The target is uroporphyrin-III C-methyltransferase from the Terrabacteria group.

Target sequence: MTTIKLARIYTQVGDQGGYRILVDRLWPRGISKANAHLDWWCKEVAPSPDLRKWFNHTAEKYPGFVARYQAELAANPAYQELKARVQAQLSVQDVILLFGAKDERHNQAVVLKACLVRDLGLPTSTTAG

Starting minibinder sequence: HRKQKKAEFRKIIDEFLKQVGASEEKLDEIYSAIIEDEEEYFDYFLENGEEALVEKMRELVRR

The two are predicted to dock like this:
């Protein structure tokens, strides 16, 4: 059974399986395209610059970030494209949502996984990233 | 030859980012912009040389 996984791009070296999607707006410094082994840089699904700046990796703001980011995703055509691609890839392989943030529990990829699991009707057995 | 030029290209970018004197946030933006259009910047380097590439990258600092 395939699943959606989360991984921090800086701590994961080469992955022999899965469809790898970077969900950051900015390409992570120090990582070349050749070394990233990405299948897709889905930058347009990332939080807006204003929301990211307001959040600024502040764990105490995370509940507000979740609500505002969910609202952005509801209006974002890029999220619809992400859903379609993830659904197609889960028929044949795991999907890996990659992010750069140090806080692996309080970031946009966590929100995206939750939204995708909900919207695609996936099993709620989760693996923390 | 192209692989050697790609290594030179990456080195030039790295040295530029070390020397440009911008905030870490700005450096993230500059790097990301170059990578998004990597082939355009690389072709520009091949056609015009290192000095021209550096000047093209300097335009990103001013954004």
């Amino acid at each position: 059974m395939t699943t959606i996984k989360l991984a921090r791009i800086y701590t994961q070296v080469g992955d022999q399986g899965g469809y790898r999607i970077l969900v950051d707006r900015l390409w992570p410094r120090g990582i070349s395209k050749a070394n990233a082994h990405l299948d897709w840089w889905c930058k347009e699904v990332a939080p807006s610059p204003d929301l990211r700046k307001w959040f600024n990796h502040t764990a105490e703001k995370y509940p507000g970030f979740v609500a505002r980011y969910q609202a952005e995703l509801a209006a974002n055509p890029a999220y619809q494209e992400l859903k379609a691609r993830v659904q197609a890839q889960l028929s044949v392989q795991d999907v890996i949502l990659l992010f750069g943030a140090k806080d692996e529990r309080h970031n946009q990829a966590v929100v995206l996984k939750a939204c995708l699991v909900r919207d695609l009707g996936l099993p709620t057995s989760t693996t923390a990233g | 030859h192209r692989k050697q030029k790609k290594a030179e290209f990456r080195k030039i970018i790295d040295e530029f980012l070390k020397q440009v004197g911008a905030s870490e946030e700005k450096l993230d933006e500059i790097y990301s912009a170059i990578i998004e259009d990597e082939e355009e910047y690389f072709d520009y380097f091949l056609e015009n040389g290192e000095e021209a590439l550096v000047e093209k990258m300097r335009e990103l600092v001013r954004r």

Nothing here is measured in a lab: all structures and outcomes are computed predictions.

## Design 1

E24→K + D28→W + E36→Q removes three acids from the binder's second helix. E24 and D28 form salt bridges with the target's R29, while E36 pairs with its K43 and rests against its W41.

Predicted affinity falls sharply, and the starting design remains the baseline. No reliable pose emerges. Lost charge pairing is a likely cause, perhaps worsened by putting a lysine beside an arginine.

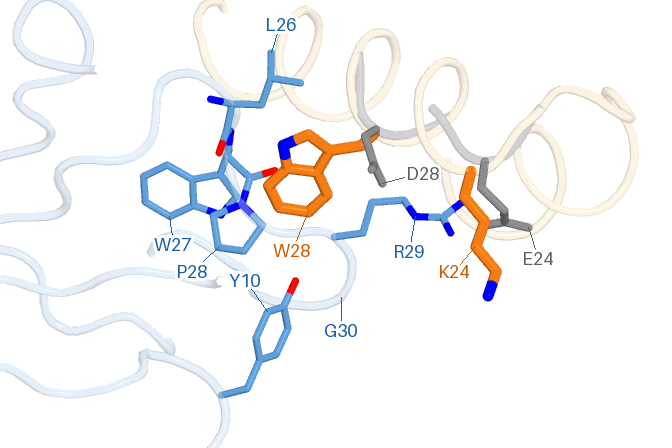
D28→W and E24→K overlaid on the baseline pose near target L26 and R29, with old side chains gray, new ones orange and target residues blue. Throughout, dashed lines are the polar contacts of just the one model drawn; some don't hold up in repeat predictions, and the text doesn't count them.

## Design 2

L27→K + I35→M changes two hydrophobic binder residues. L27 lies against the target's R29, and I35 contacts its W27 and K33, with a backbone hydrogen bond to the latter.

The result is a large predicted loss, with no dependable placement of the binder. Lysine may be repelled by target R29, though its effect cannot be separated from the methionine's.

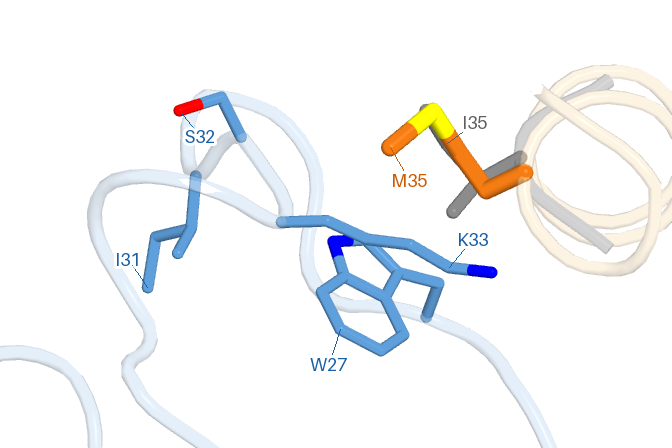
I35→M beside target W27, S32 and K33.

## Design 3

In S32→N + I35→L + E36→T, the binder's serine starts out touching target L26 and W27 and hydrogen bonding to the W27 backbone. I35 meets target W27 and K33, and E36 meets target W41 and K43.

The modelled interface deteriorates badly and the pose becomes uncertain. Threonine cannot keep the salt bridge, and the other replacements may fit poorly around target W27.

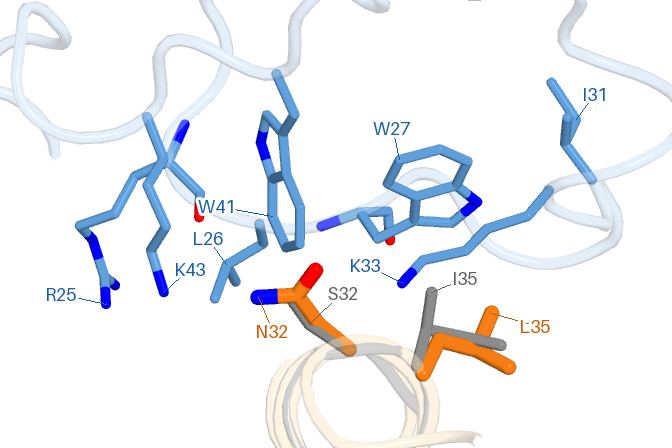
S32→N and I35→L overlaid on the baseline pose near target L26, W27 and K33.

## Design 4

R10→M + E24→Y + E38→D spans three binder helices. R10 and E38 only graze the target's A34 and K33, respectively, whereas E24 pairs with its R29.

This design comes out far behind in the prediction, and its contacts cannot be trusted. Removing the salt bridge is one plausible cause.

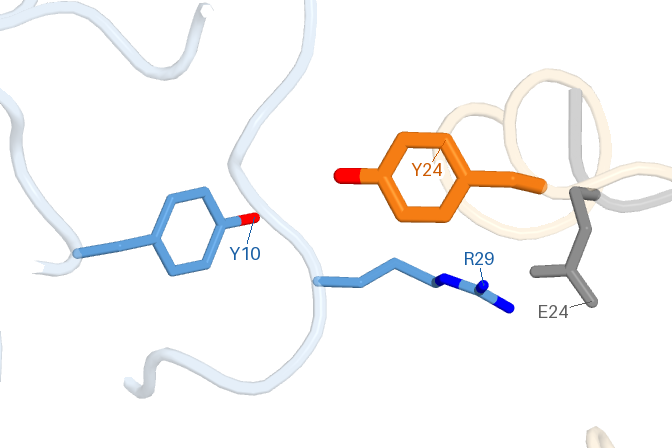
E24→Y overlaid on the baseline pose near target Y10 and R29.

## Design 5

Y31→N + I35→M replaces a binder tyrosine that covers target W27, P28 and R29 and hydrogen bonds to the backbone of target I31. The isoleucine sits against target W27 and K33.

Predicted affinity falls, so the starting design is still the baseline. N31 hydrogen bonds to the target's W27 backbone and touches its R29, and M35 keeps the isoleucine's contacts. Neither binder position 31 nor 32 now packs against target W27, which may cost more than the new arrangement returns.

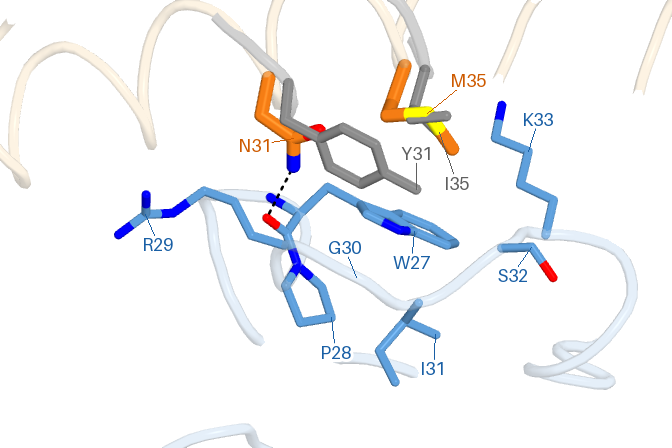
Y31→N and I35→M along the target stretch from W27 to K33.

## Design 6

Y31→N + S32→T changes the same tyrosine together with its neighbor, the binder serine that contacts target L26 and W27.

The modelled interface improves, and this design becomes the baseline. N31 and T32 both hydrogen bond to the target's W27 backbone, and T32 nestles against its L26 and W41. Elsewhere, binder L17 reaches target R29 and binder D28 reaches target L26. Threonine keeps serine's hydroxyl and adds a methyl group, which may supply packing that complements the smaller asparagine. Neither replacement is tested alone.

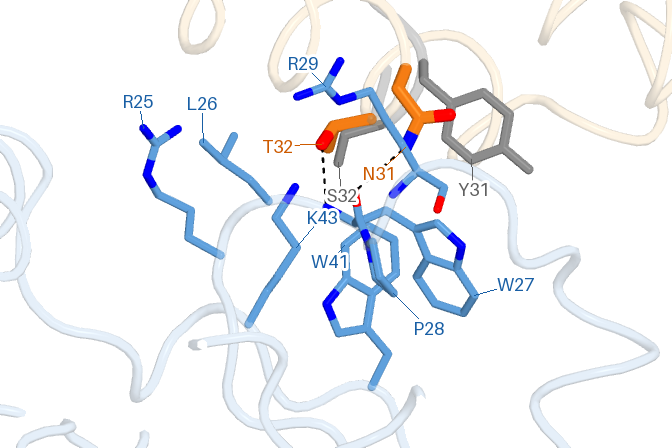
Y31→N and S32→T beside target L26, W27, R29 and W41.

## Design 7

E24→R + D28→Q + I35→Y replaces both binder acids that pair with target R29, along with the isoleucine against target W27 and K33.

A large predicted loss follows, without a credible pose. Target R29 would face a positive charge and a neutral amide, probably a poor exchange, and the tyrosine may add crowding.

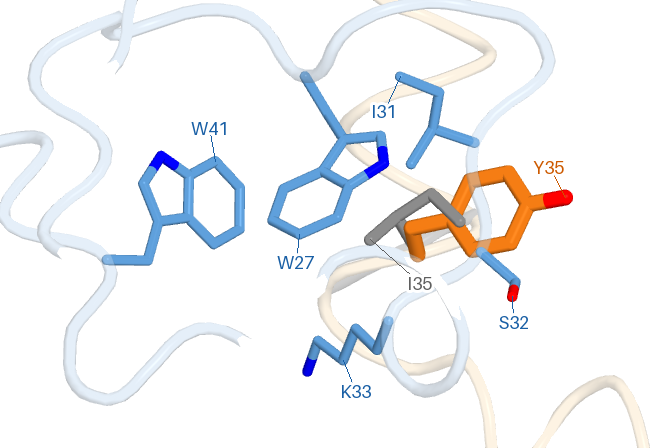
I35→Y overlaid on the baseline pose near target W27, K33 and W41.

## Design 8

R10→D + E24→N alters the binder arginine that now rests on target S32 and the glutamate that bridges to target R29.

Predicted affinity falls steeply, leaving the binding geometry unresolved. Asparagine lacks the charge for that bridge, and an acid on the first helix apparently offers no substitute.

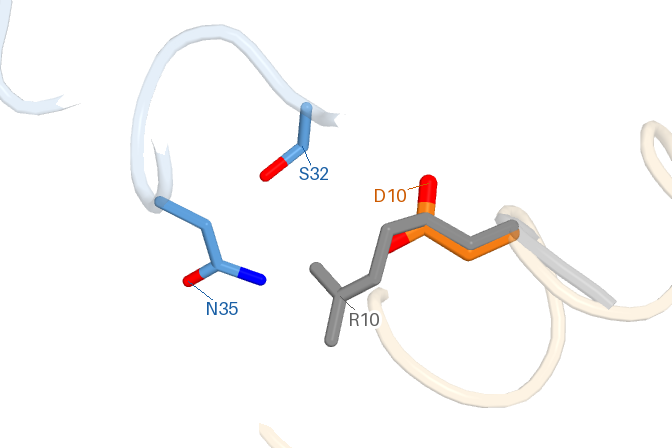
R10→D overlaid on the baseline pose near target S32 and N35.

## Design 9

E29→R + E36→R reverses two binder charges. E29 only skims the target's R25 and L26, while E36 engages its W41 and K43.

The design lands far behind in the prediction and has no settled pose. The new arginines would lie near target R25 and K43, so repulsion is a reasonable inference.

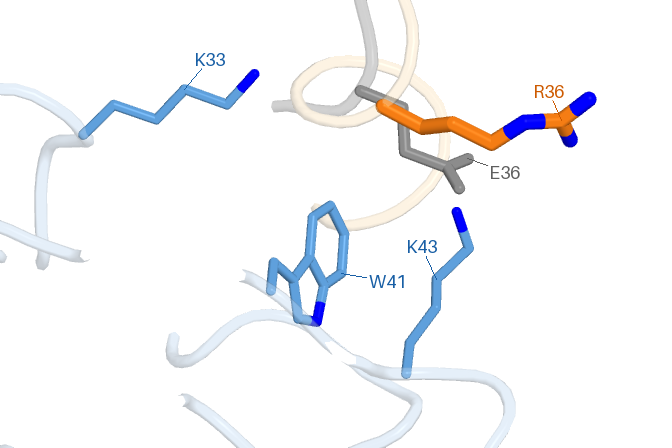
E36→R beside target K33, W41 and K43.

## Design 10

E24→L + E36→D makes one binder partner of target R29 hydrophobic and shortens the acid that meets target W41 and K43.

The modelled interface deteriorates severely. Here the contacts can be read: D36 retains both its packing and its salt bridge, while L24 hardly reaches target R29. That points toward the missing charge at position 24, although the shorter acid may also contribute.

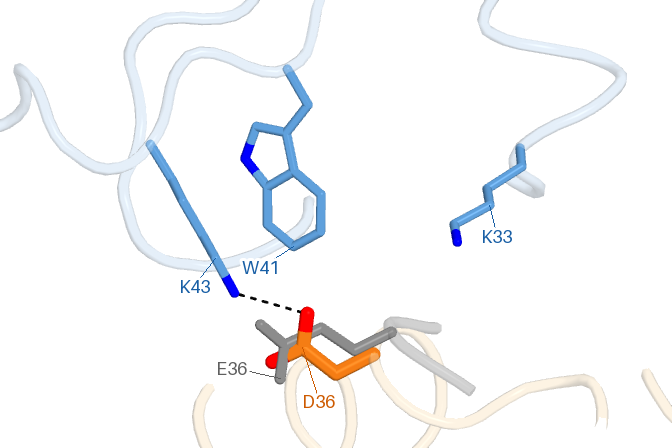
E36→D beside target K33, W41 and K43.

## Design 11

E24→S + E36→R replaces the same two binder glutamates, the partners of target R29 and K43.

The predicted loss is large, and the binder cannot be placed with confidence. Neither salt bridge can survive these replacements, and the arginine probably repels the nearby target lysines.

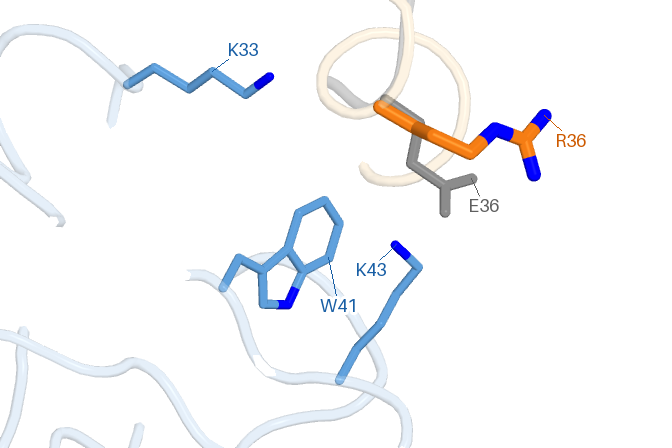
E36→R with target W41 and the lysines K33 and K43.

## Design 12

R10→H + E25→W changes the binder's contact with target S32 and its salt bridge to target R52.

Predicted affinity is essentially unchanged, and design 6 stays the baseline. H10 still touches target S32, while W25 spreads over target L26, R52 and K53. This salt bridge seems dispensable, perhaps because an aromatic ring can instead lie against leucine and the long side chains of basic residues.

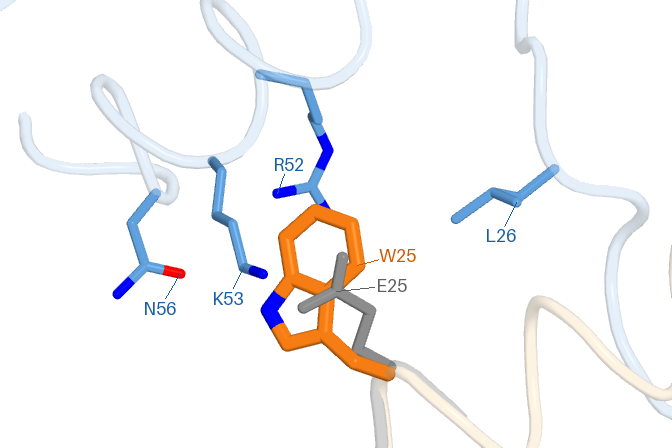
E25→W beside target L26, R52 and K53.

## Design 13

D28→E + E29→D + I35→N resizes two binder acids and makes a hydrophobic position polar. D28 touches target L26 and pairs with target R29, E29 brushes target R25 and L26, and I35 lies on target W27 and K33.

This combination comes out well behind in the prediction, a large drop with no trustworthy pose. Net charge is preserved, so altered reach or a polar amide against the tryptophan is the likelier problem.

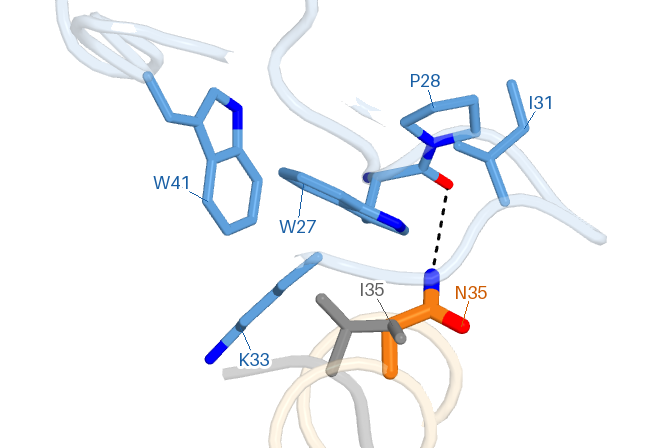
I35→N beside target W27, K33 and W41.

## Design 14

E24→W + L27→D + E36→Q replaces two binder residues that contact target R29, plus the glutamate at target W41 and K43.

Predicted affinity falls heavily, and no convincing complex forms. An acid at position 27 apparently cannot make up for losing two salt bridges and the leucine's packing.

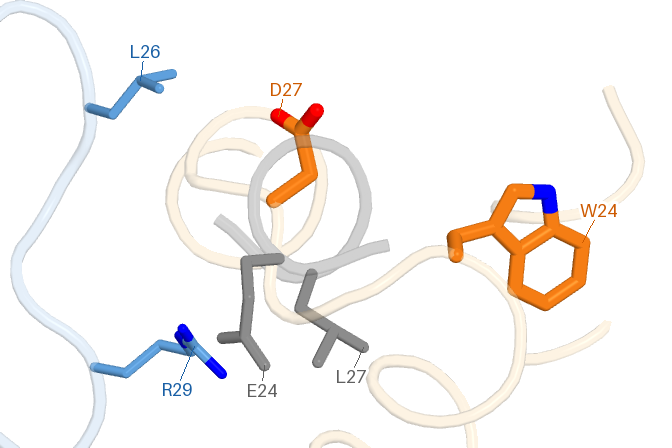
E24→W and L27→D overlaid on the baseline pose near target L26 and R29.

## Design 15

E24→V + D28→P replaces both binder acids paired with target R29, the second of which also touches target L26.

The modelled interface deteriorates greatly, leaving no reliable contacts to inspect. Beyond the lost charges, proline lacks a backbone amide hydrogen and may distort the second helix.

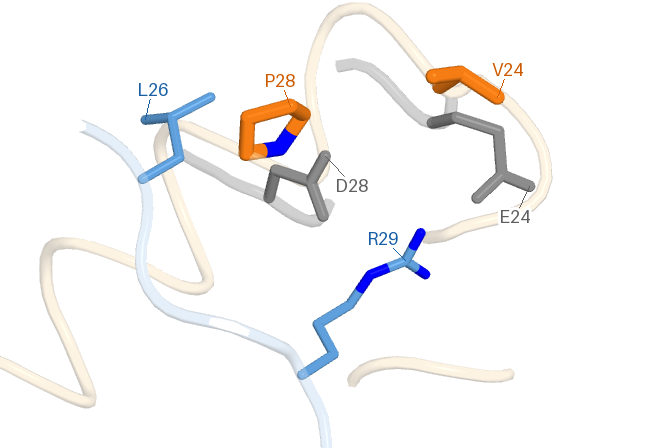
D28→P and E24→V overlaid on the baseline pose near target L26 and R29.

## Design 16

K6→Y + E25→Y introduces two tyrosines into the binder. K6 has no consistent contact with the target, and E25 pairs with target R52.

This is a predicted gain, and both replacements enter the baseline. Y25 lies against target L26, R52 and K53, and Y6 lightly touches target S32. Added aromatic packing may help, but tryptophan reaches the same residues from position 25 in design 12 without a gain, so the contacts do not settle which tyrosine matters.

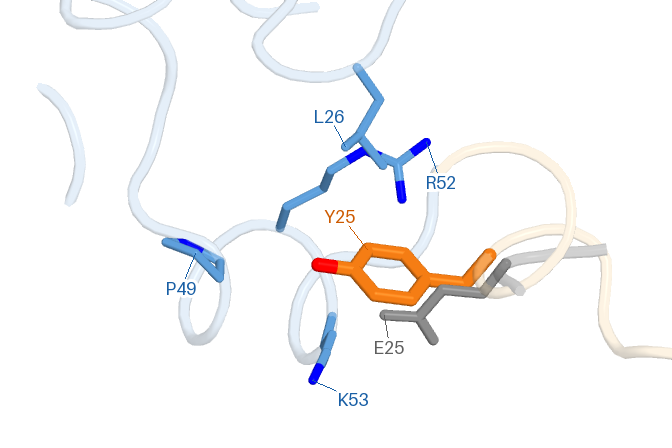
E25→Y beside target L26, P49, R52 and K53.

## Design 17

R10→F + E38→D replaces the binder arginine against target S32 and shortens a glutamate that just reaches target K33.

The design comes out far behind in the prediction and is not carried forward. F10 contacts target W27 and G30, D38 contacts target K33, and Y6 settles onto target S32. These contacts do not explain the loss.

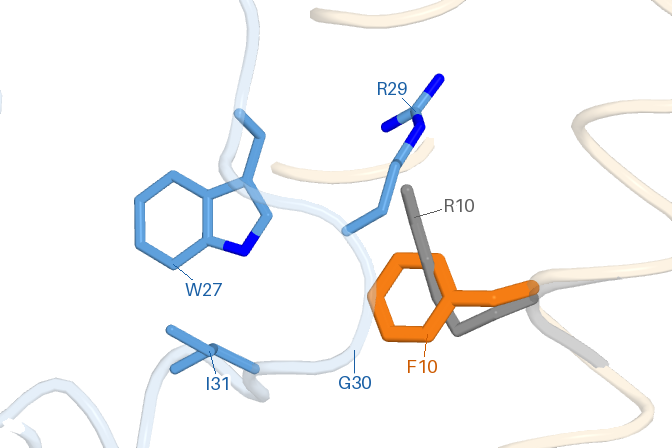
R10→F near target W27 and G30, with the baseline binder overlaid on the new pose.

## Design 18

R10→F + D14→Q + I35→M changes binder residues that respectively rest on target S32, graze target G30, and sit against target W27 and K33.

Predicted affinity rises, and all three replacements join the baseline. F10 now lies along target G30, I31 and S32, M35 adds target S32 to the isoleucine's contacts, and Q14 remains marginal. Binder Y6, E36 and E38 gain packing against target S32, K43 and K33, respectively, while Y25 loses it against target R52. A closer fit around the target loop may explain the gain. Both F10 and M35 also appear in losing designs, so their value seems to depend on the accompanying residues.

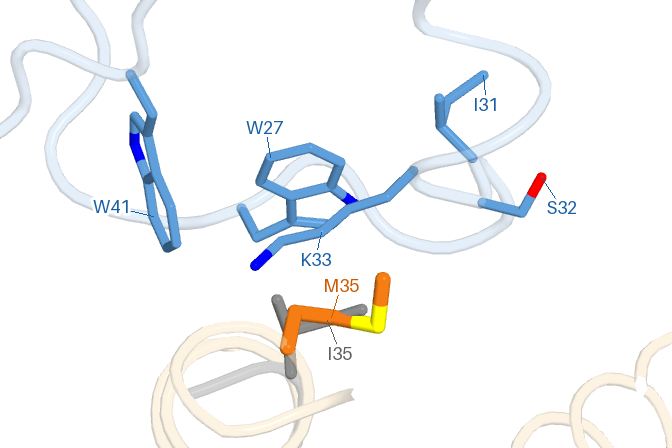
I35→M beside target W27, S32, K33 and W41.

## Design 19

A22→V + L27→K + E38→D changes a binder loop residue with no lasting target contact, the leucine against target R29, and the glutamate against target K33.

The result is a predicted loss, and the baseline holds. V22 makes no stable contact, K27 still lies against target R29, and D38 gains a salt bridge to target K33, while binder E36 loses packing against target K43. That lost packing, or the lysine's charge beside an arginine, may outweigh the new bridge.

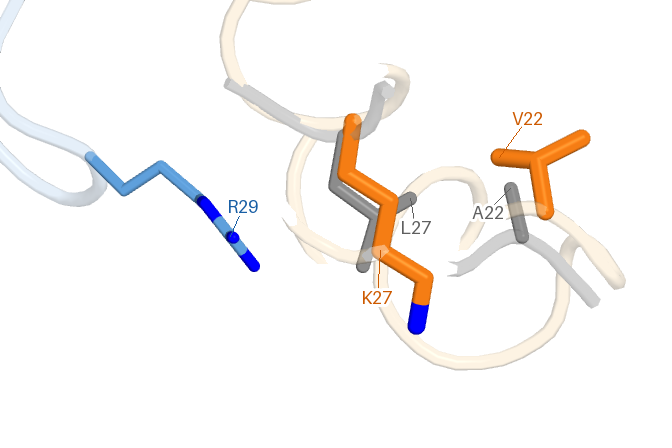
L27→K and A22→V with target R29.

## What the predictions favor

Design 18 is the best overall, far ahead of the start in the prediction and with a confidently modelled interface. It carries K6→Y + R10→F + D14→Q + E25→Y + Y31→N + S32→T + I35→M.

Final sequence: HRKQKYAEFFKIIQEFLKQVGASEYKLDEINTAIMEDEEEYFDYFLENGEEALVEKMRELVRR

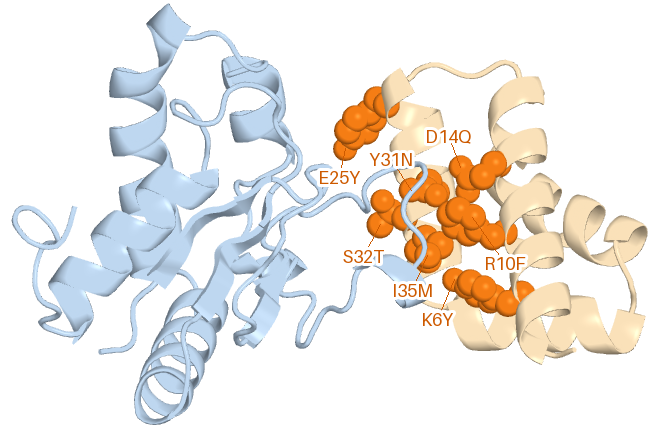
The final complex, with the target pale blue, the binder pale orange and side chains that differ from the start as orange spheres.

The predictions favor a binder whose second helix runs along the target loop around L26 to S32. Target R29 is held by the binder acids E24 and D28 and flanked by the hydrophobic L17 and L27, while binder E36 lies against target W41 and K43. Every design that replaces E24, D28 or E36 suffers a large predicted loss. None changes one of them alone, but keeping all three is the best supported choice.

At binder positions 31 and 32, the favored pair is asparagine and threonine, small polar residues that hydrogen bond to the target's W27 backbone. Position 35 suits isoleucine or methionine against target W27 and K33. Aromatic residues can extend the interface in suitable combinations, with Y6 at target S32 and A34, F10 along target G30 to S32, and Y25 on target L26.

The predictions argue against positive charges at binder positions 24, 27 and 36, which face basic target residues, and against proline in the second helix. Conservative replacements also call for caution: D28→E, E36→D and E38→D appear only in designs that lose predicted affinity, even where a salt bridge is kept or gained.